# Designing a minibinder for a Pelobates pyrin domain protein

The target is a pyrin domain-containing protein from Pelobates, the spadefoot toads, and this sequence may represent just one of its domains. The binding site spans a helical surface and neighbouring loops, mixing hydrophobic and charged side chains.

Target sequence: MARTTRGLILSALEDLLEVDFRRFKNHLNDATIITGFGPIPRGRLENADRMDTANIVYNHFSERNSLIATIITLEAIDQRSLADRLRNEIPANYQADLR

The binder has 94 residues and meets the target with helices 1 and 4.

Starting sequence: SEKSEERREYIAEAIREYADKILEKAKNEELKEIIKELKSELKKVKSKGELIKVLEKHAEKMEEFLEKNPDEEGKKKAENLSNYLDDVKKIFEN

This is the structural model for those sequences.
């Protein structure tokens, strides 16, 4: 079964320890991850679980750029091994024109 | 190698998505033409090396645009695109 962008983001977040997941959310709030997409407001992230956060990231950064933003954020919080895994697991069956 | 091609195509499509976001709101005609050229060149890319060169070329074009244009709206958008291309290049190089 083909892996979706949202599913890859969620899988990565599920592999974070709780302290690292909080760091991930804090970075999304504190930083400009990709220029032109503003920081995600604290009110949206404060009580978001991993599934909520994956959805928020997916919708905030647009489809393909949400995975790129996740990789950048993981690197910024010193989760290099997980970031490297995501760089190697690009979705295979995504079709941009499905509407 | 097949994964590498899929990765390149994914990155190229992400860049196109961002470029379209900038184009949608851009008013400066010179900037719009530079962005359209970027999109056109991305369709022709056949290797990782070619993709990197396209990104570097267009980041440089954005810097040149910034140096000579009095248009603050255009300069802001060019700065955003230049920074974005640098970020994406770093991800793809690793």
């Amino acid at each position: 079964m083909a892996r979706t962008t949202r599913g890859l983001i969620l899988s990565a977040l599920e592999d974070l320890l709780e302290v690292d997941f909080r760091r991930f959310k804090n970075h999304l709030n504190d930083a400009t991850i990709i220029t032109g997409f503003g920081p995600i407001p604290r009110g949206r992230l404060e009580n978001a679980d991993r599934m909520d956060t994956a959805n928020i990231v997916y919708n905030h950064f647009s489809e393909r750029n949400s995975l790129i933003a996740t990789i950048i954020t993981l690197e910024a919080i010193d989760q290099r091994s997980l970031a490297d895994r995501l760089r190697n697991e690009i979705p295979a069956n995504y079709q941009a024109d499905l509407r | 190698s097949e994964k590498s091609e899929e990765r390149r195509e994914y990155i190229a499509e992400a860049i196109r998505e961002y470029a379209d976001k900038i184009l949608e709101k851009a008013k400066n005609e010179e900037l719009k033409e530079i962005i359209k050229e970027l999109k056109s060149e991305l369709k022709k890319v056949k290797s990782k090396g070619e993709l990197i060169k396209v990104l570097e070329k267009h980041a440089e074009k954005m810097e040149e645009f910034l140096e000579k244009n009095p248009d603050e709206e255009g300069k802001k958008k060019a700065e955003n695109l230049s920074n974005y291309l640098d970020d994406v290049k770093k991800i793809f190089e690793n």

All structures and binding effects here are computed, not measured, and may be mistaken. Each trial modifies the parent sequence, meaning the best design so far, and is compared with it.

## Trial 1: R7W/Y10Q/Y18S

On helix 1, binder R7 contacts target R87 and I90, Y10 lies against target R64, L67, I90 and P91, and Y18 against target T35 and F37. Substituting all three is predicted to leave binding about the same, so the parent stays.

The binder shifts. Its Q10 hydrogen-bonds to target R64, while S18 keeps a backbone bond to target T35. New contacts with target T35 and G36 may offset the lost tyrosine packing.

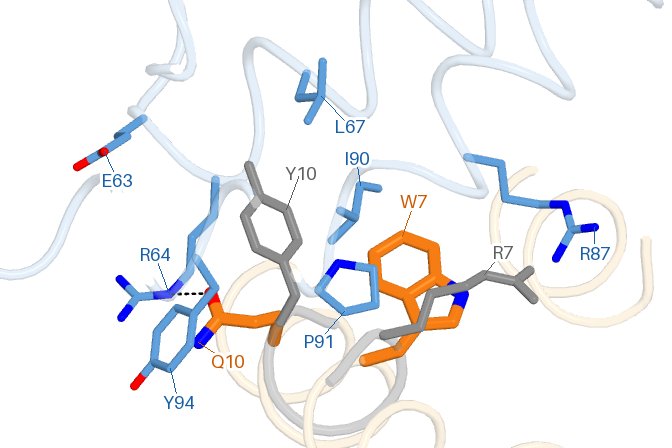
Y10Q and R7W near target R64, R87 and I90, with old side chains gray, new ones orange and target residues blue. Each close-up shows one of several predicted models, with close polar atoms joined by dashes; the text goes by what most predictions agree on, which may be fewer bonds.

## Trial 2: Y10F/K21H

Y10F removes the hydroxyl from a residue that hydrogen-bonds to target T5 and the R64 backbone. K21H replaces a lysine resting on target F37. The pair is predicted to boost binding greatly and is carried forward.

Binder F10 nestles among target R64, L67, I68, I90 and Y94, and H21 adds a hydrogen bond to the target's G36 backbone. A nonpolar ring plausibly suits that largely hydrophobic pocket, though either substitution could drive the gain.

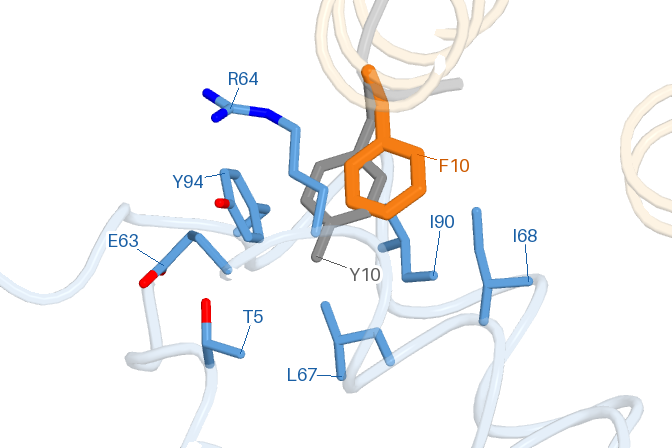
Y10F among target T5, R64, L67, I68, I90 and Y94.

## Trial 3: Y18K/V88I

Binder Y18 covers target I34, T35 and F37, while V88 on helix 4 only grazes target I68. These substitutions are predicted to diminish binding sharply and are dropped.

Binder I88 now sits against target I68, but K18 loses packing with target I34 and T35, and H21 loses its bond to target G36. A looser hold on this loop probably outweighs the added contact.

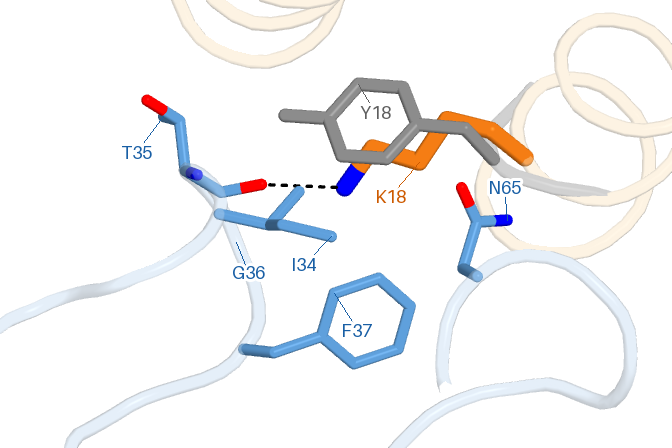
Y18K beside target I34, T35 and F37.

## Trial 4: E6R/E13D/K77H

Binder E6 touches target P91, E13 leans on target R64, and K77 on helix 4 has no lasting target contact. Together, the substitutions are predicted to boost binding, and all enter the parent sequence.

Binder R6 still touches target P91, the shorter D13 forms a salt bridge with target R64, and H77 makes no stable contact. The bridge is a tempting explanation, but this trial does not isolate it.

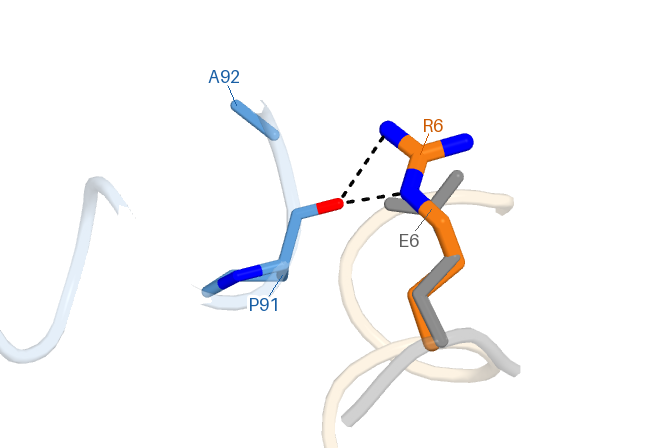
E6R next to target P91 and A92.

## Trial 5: E17Y/V88W

Binder E17 hydrogen-bonds to target S62 and the E63 and R64 backbone, and pairs with R64's charge. Binder V88 skims target I68. Large aromatics at both positions are predicted to diminish binding severely and are discarded.

No reliable bound arrangement emerges. Losing the carboxylate or crowding the interface could be responsible.

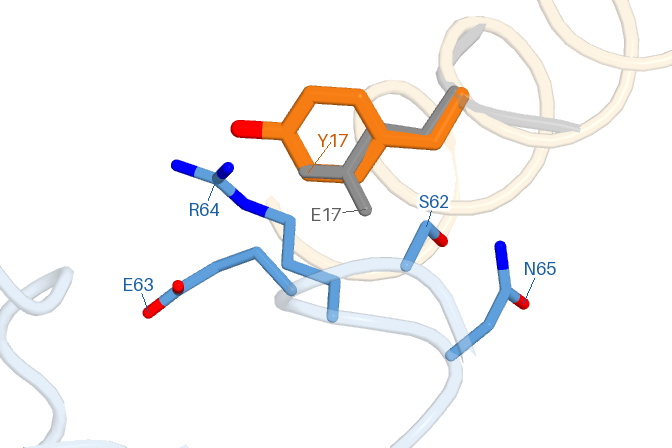
E17Y overlaid on the parent's pose, near target S62, E63 and R64.

## Trial 6: R6E/D13E

These reversions replace binder R6, against target P91, and D13, bridged to target R64. Predicted binding is essentially unchanged, and the parent keeps R6 and D13.

Both glutamates retain the packing, but the salt bridge disappears, so it seems dispensable. That points toward K77H in trial 4's gain, although the contacts do not explain how.

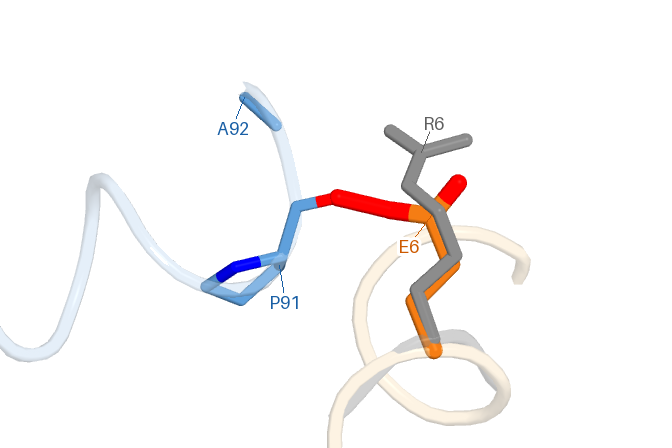
R6E alongside target P91 and A92.

## Trial 7: Y84K/I91A

On helix 4, binder Y84 rests on target I34 and hydrogen-bonds to target N65, while I91 meets target I71, I72 and R87. The substitutions are predicted to diminish binding greatly, and neither is kept.

The binder cannot be placed with confidence. Removing a ring and a branched hydrophobic group likely strips helix 4 of much of its grip.

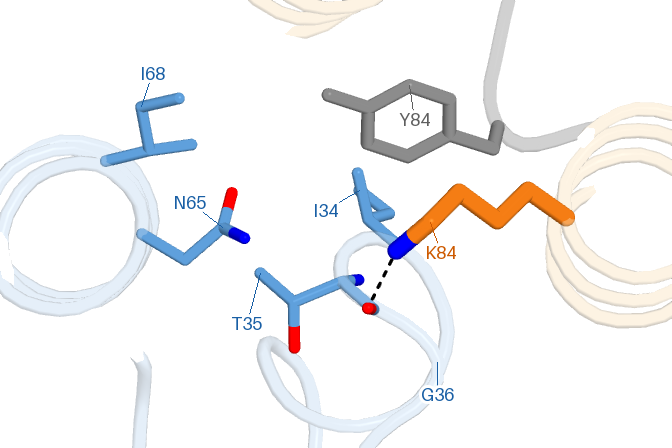
Y84K near target I34, N65 and I68.

## Trial 8: F10Y/Y18F/N83S

Binder F10 fills the pocket by target L67 and I68, Y18 hydrogen-bonds to target T35, and N83 brushes that same threonine. This combination is predicted to diminish binding markedly and is set aside.

Binder S83 gains a bond to target T35, but F18 loses its bonds there, and Y10 gives up target L67 and I68. The hydroxyl may be more useful at the loop than in the pocket, though the effects cannot be separated.

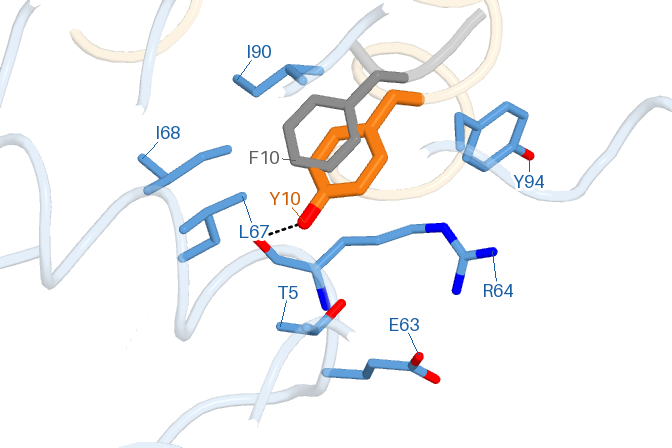
F10Y with target R64, L67, I68, I90 and Y94.

## Trial 9: K3M/D13E/A14Q

Binder K3 touches target P91, D13 pairs with target R64, and A14's backbone hydrogen-bonds to target N65. The parent stays, because the substitutions are predicted to diminish binding steeply.

The modelled complex is too uncertain to read. Since D13E is tolerated in trial 6, a likelier cause is glutamine crowding the close approach at position 14, though K3M may contribute.

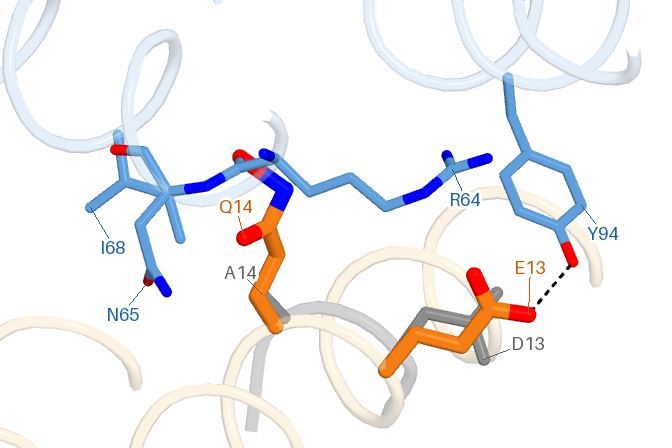
A14Q and D13E near target R64, N65 and Y94.

## Trial 10: E17T/Y18F/F92W

Binder E17 holds target S62 through R64, Y18 bonds to target T35, and F92 lies on target I68 and R87. Changing them is predicted to diminish binding heavily, so nothing carries forward.

Binder T17 scarcely reaches the target, F18 lets go of target I34 and T35, and W92 trades target I68 for I90. Lost hydrogen bonds along helix 1 are a plausible cause.

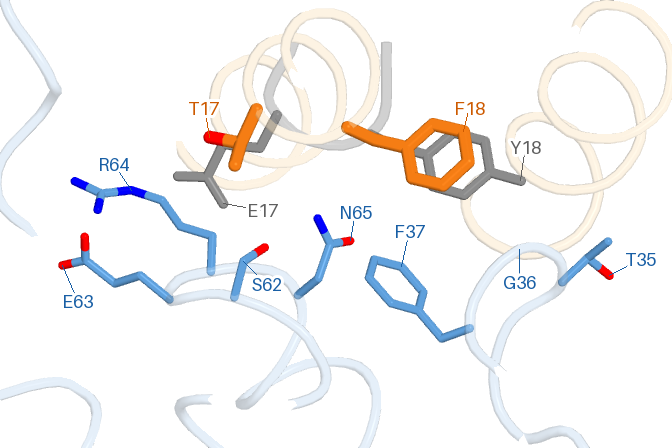
Y18F and E17T facing target T35, F37, S62 and R64.

## Trial 11: A14Q/E17A/I91A

Binder A14 sits at target N65, E17 at target S62 through R64, and I91 at target I71, I72 and R87. These substitutions are predicted to diminish binding drastically and are rejected.

No dependable pose results. Each position has already figured in a large predicted loss, and added bulk, missing charge and reduced packing could all contribute.

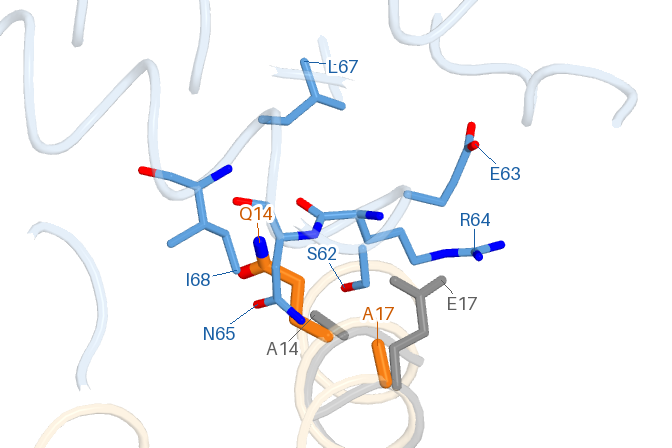
E17A and A14Q overlaid on the parent's pose, by target S62, R64 and N65.

## Trial 12: E5K/N80Q

Binder E5 has no persistent target partner, while N80 nestles against target T35 and bonds to it through its own backbone. The pair is predicted to diminish binding and is not retained.

The longer Q80 only brushes target T35 and G36, and binder Y18 also loses a bond to T35. Loosening there may matter, but so may the charge reversal at position 5.

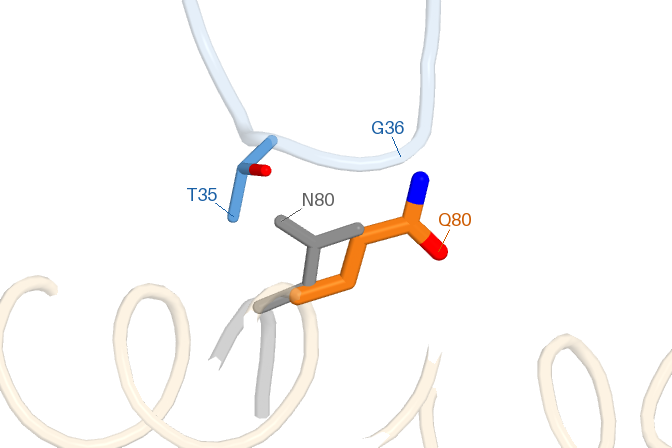
N80Q beside target T35 and G36.

## Trial 13: Y84S/I91Y/F92W

Along helix 4, binder Y84 contacts target I34 and N65, while I91 and F92 cover target I68, I71, I72 and R87. Reshaping this face is predicted to diminish binding greatly, leaving the parent in place.

The binder's placement becomes uncertain. Serine may leave a gap while the larger rings overfill the hydrophobic patch.

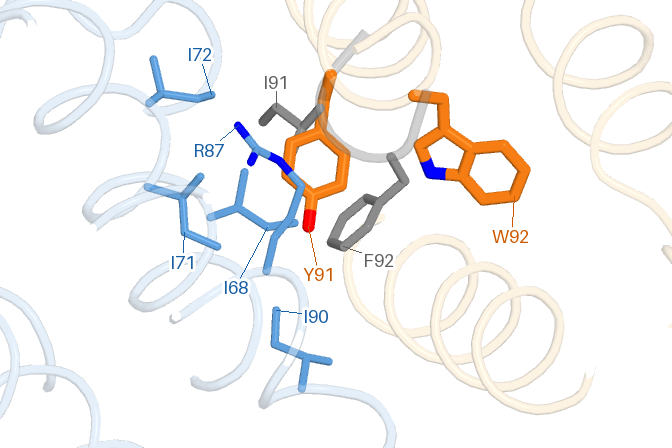
I91Y and F92W near target I68, I71, I72 and R87.

## Trial 14: D13M/Y18Q/F92E

Binder D13 pairs with target R64, Y18 spans target I34, T35 and F37, and F92 meets target I68 and R87. The set is predicted to diminish binding severely and is dropped.

There is no trustworthy pose to inspect. Losing both rings and bringing a charge toward target I68 are reasonable suspects.

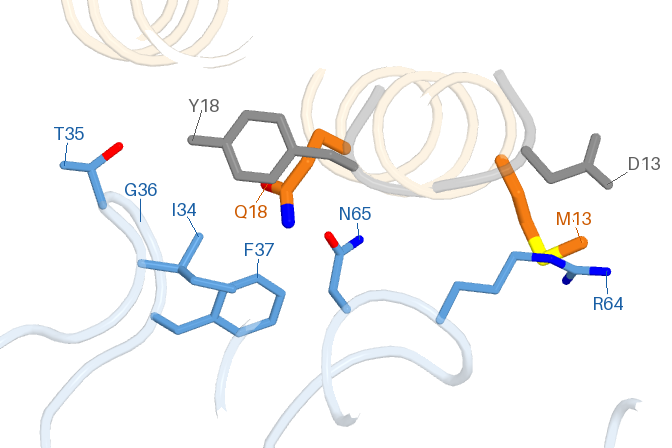
Y18Q and D13M overlaid on the parent's pose, near target T35, F37 and R64.

## Trial 15: R6K/E17D

Both substitutions preserve charge, at binder R6 against target P91 and E17 against target S62 through R64. They are predicted to diminish binding, so the parent stands.

Binder K6 keeps its contact. Binder D17 retains the salt bridge with target R64, but loses the bond to target S62 and sits near negatively charged target E63. Glutamate's reach appears to matter alongside its charge.

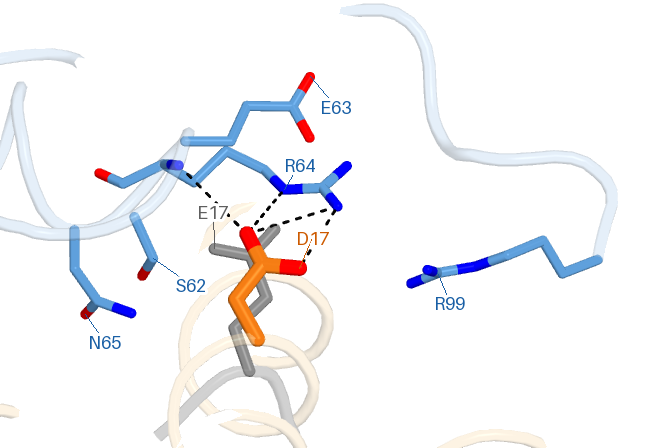
E17D with target S62, E63 and R64.

## Trial 16: K3F/N83E/K90R

Binder K3 rests on target P91, N83 grazes target T35, and K90 has no consistent target contact. The substitutions are predicted to boost binding and join the parent sequence.

Binder F3 spreads across target N88 and P91, E83 settles against target T35, and R90 forms a salt bridge with target E75. Any of these additions around the interface's edge could explain the gain.

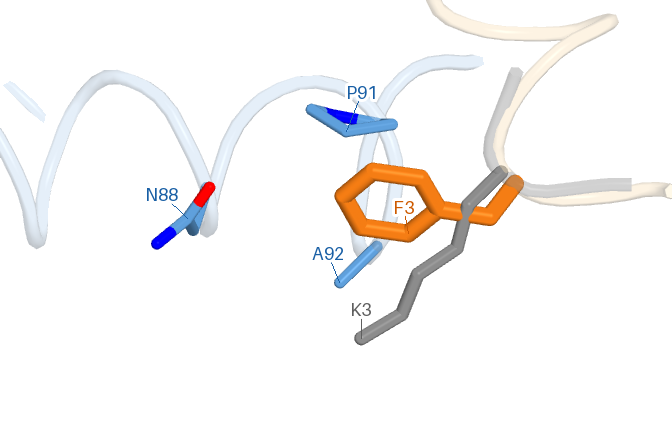
K3F beside target N88, P91 and A92.

## Trial 17: R7E/E83D/I91E

Binder R7 lightly touches target R87, N88 and P91, E83 meets target T35, and I91 lies on target I71 and I72. These acidic replacements are predicted to diminish binding and are discarded.

Binder E7 loses contact, while D83 holds on. Binder E91 gains a salt bridge to target R87 but leaves target I71 and approaches target E75, whose bridge to binder R90 breaks. Repulsion and lost packing probably outweigh the new pairing.

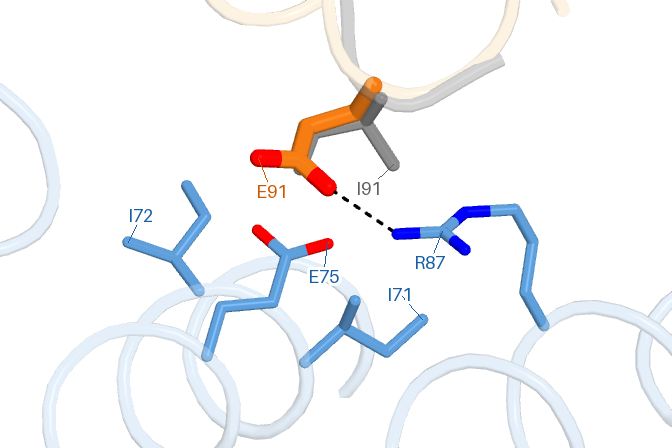
I91E among target I71, I72, E75 and R87.

## Trial 18: F10D/E17Q/Y84K

Binder F10 occupies the hydrophobic pocket, E17 pairs with target R64, and Y84 contacts target I34 and N65. Replacing all three is predicted to diminish binding sharply, and none is kept.

No convincing complex forms in the model. Burying aspartate is likely costly, as may be losing E17's charge and Y84's ring.

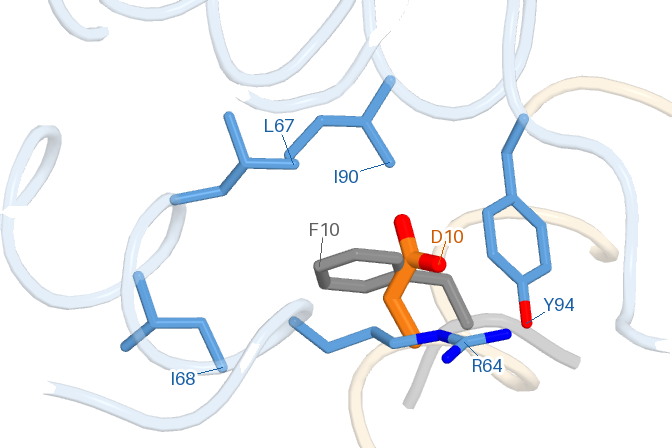
F10D overlaid on the parent's pose, amid target L67, I68, I90 and Y94.

## Trial 19: E64D/N80Q

Binder E64 on helix 3 has no regular target contact, while N80 hydrogen-bonds to target T35. Binding is predicted to hold roughly steady, and the parent is retained.

Binder Q80 again only skims the loop, while H21 gains contact with target G36. Trial 12's loss may therefore reflect E5K or its different parent sequence.

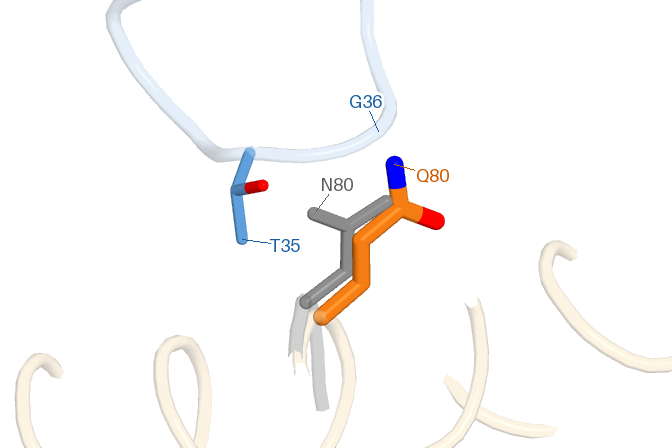
N80Q near target T35 and G36.

## The resulting design

The best design comes from trial 16 and carries K3F/E6R/Y10F/E13D/K21H/K77H/N83E/K90R. Together, these substitutions are predicted to boost binding greatly over the start, and the interface is modelled with confidence.

Final sequence: SEFSERRREFIADAIREYADHILEKAKNEELKEIIKELKSELKKVKSKGELIKVLEKHAEKMEEFLEKNPDEEGKKHAENLSEYLDDVKRIFEN

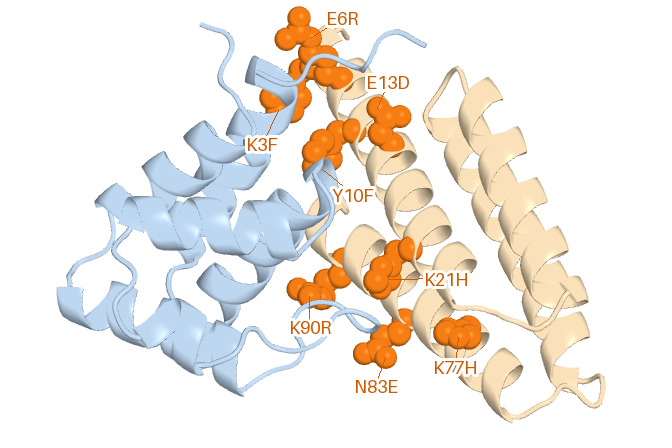
The final complex, with the target pale blue, the binder pale orange and side chains that differ from the start as orange spheres.

## What this target wants from a binder

Because substitutions come in groups, these preferences are inferences. On binder helix 1, the predictions favor phenylalanine at 10 for the pocket around target L67, I68 and I90, a small residue at 14, and glutamate at 17 to reach target S62 through R64. Binder Y18 and H21 suit the target loop from I34 to F37, offering both rings and hydrogen bonds.

On helix 4, they favor tyrosine at 84 against target I34 and N65, with isoleucine at 91 and phenylalanine at 92 over target I68, I71 and I72. At the edges, binder F3, E83 and R90 help as a group, while positions 6 and 13 allow some variation.

The predictions argue against putting charges on the hydrophobic patches, shortening or neutralizing binder E17, removing the ring or hydroxyl from Y18 once F10 and H21 are in place, and adding bulk where the two proteins already sit close.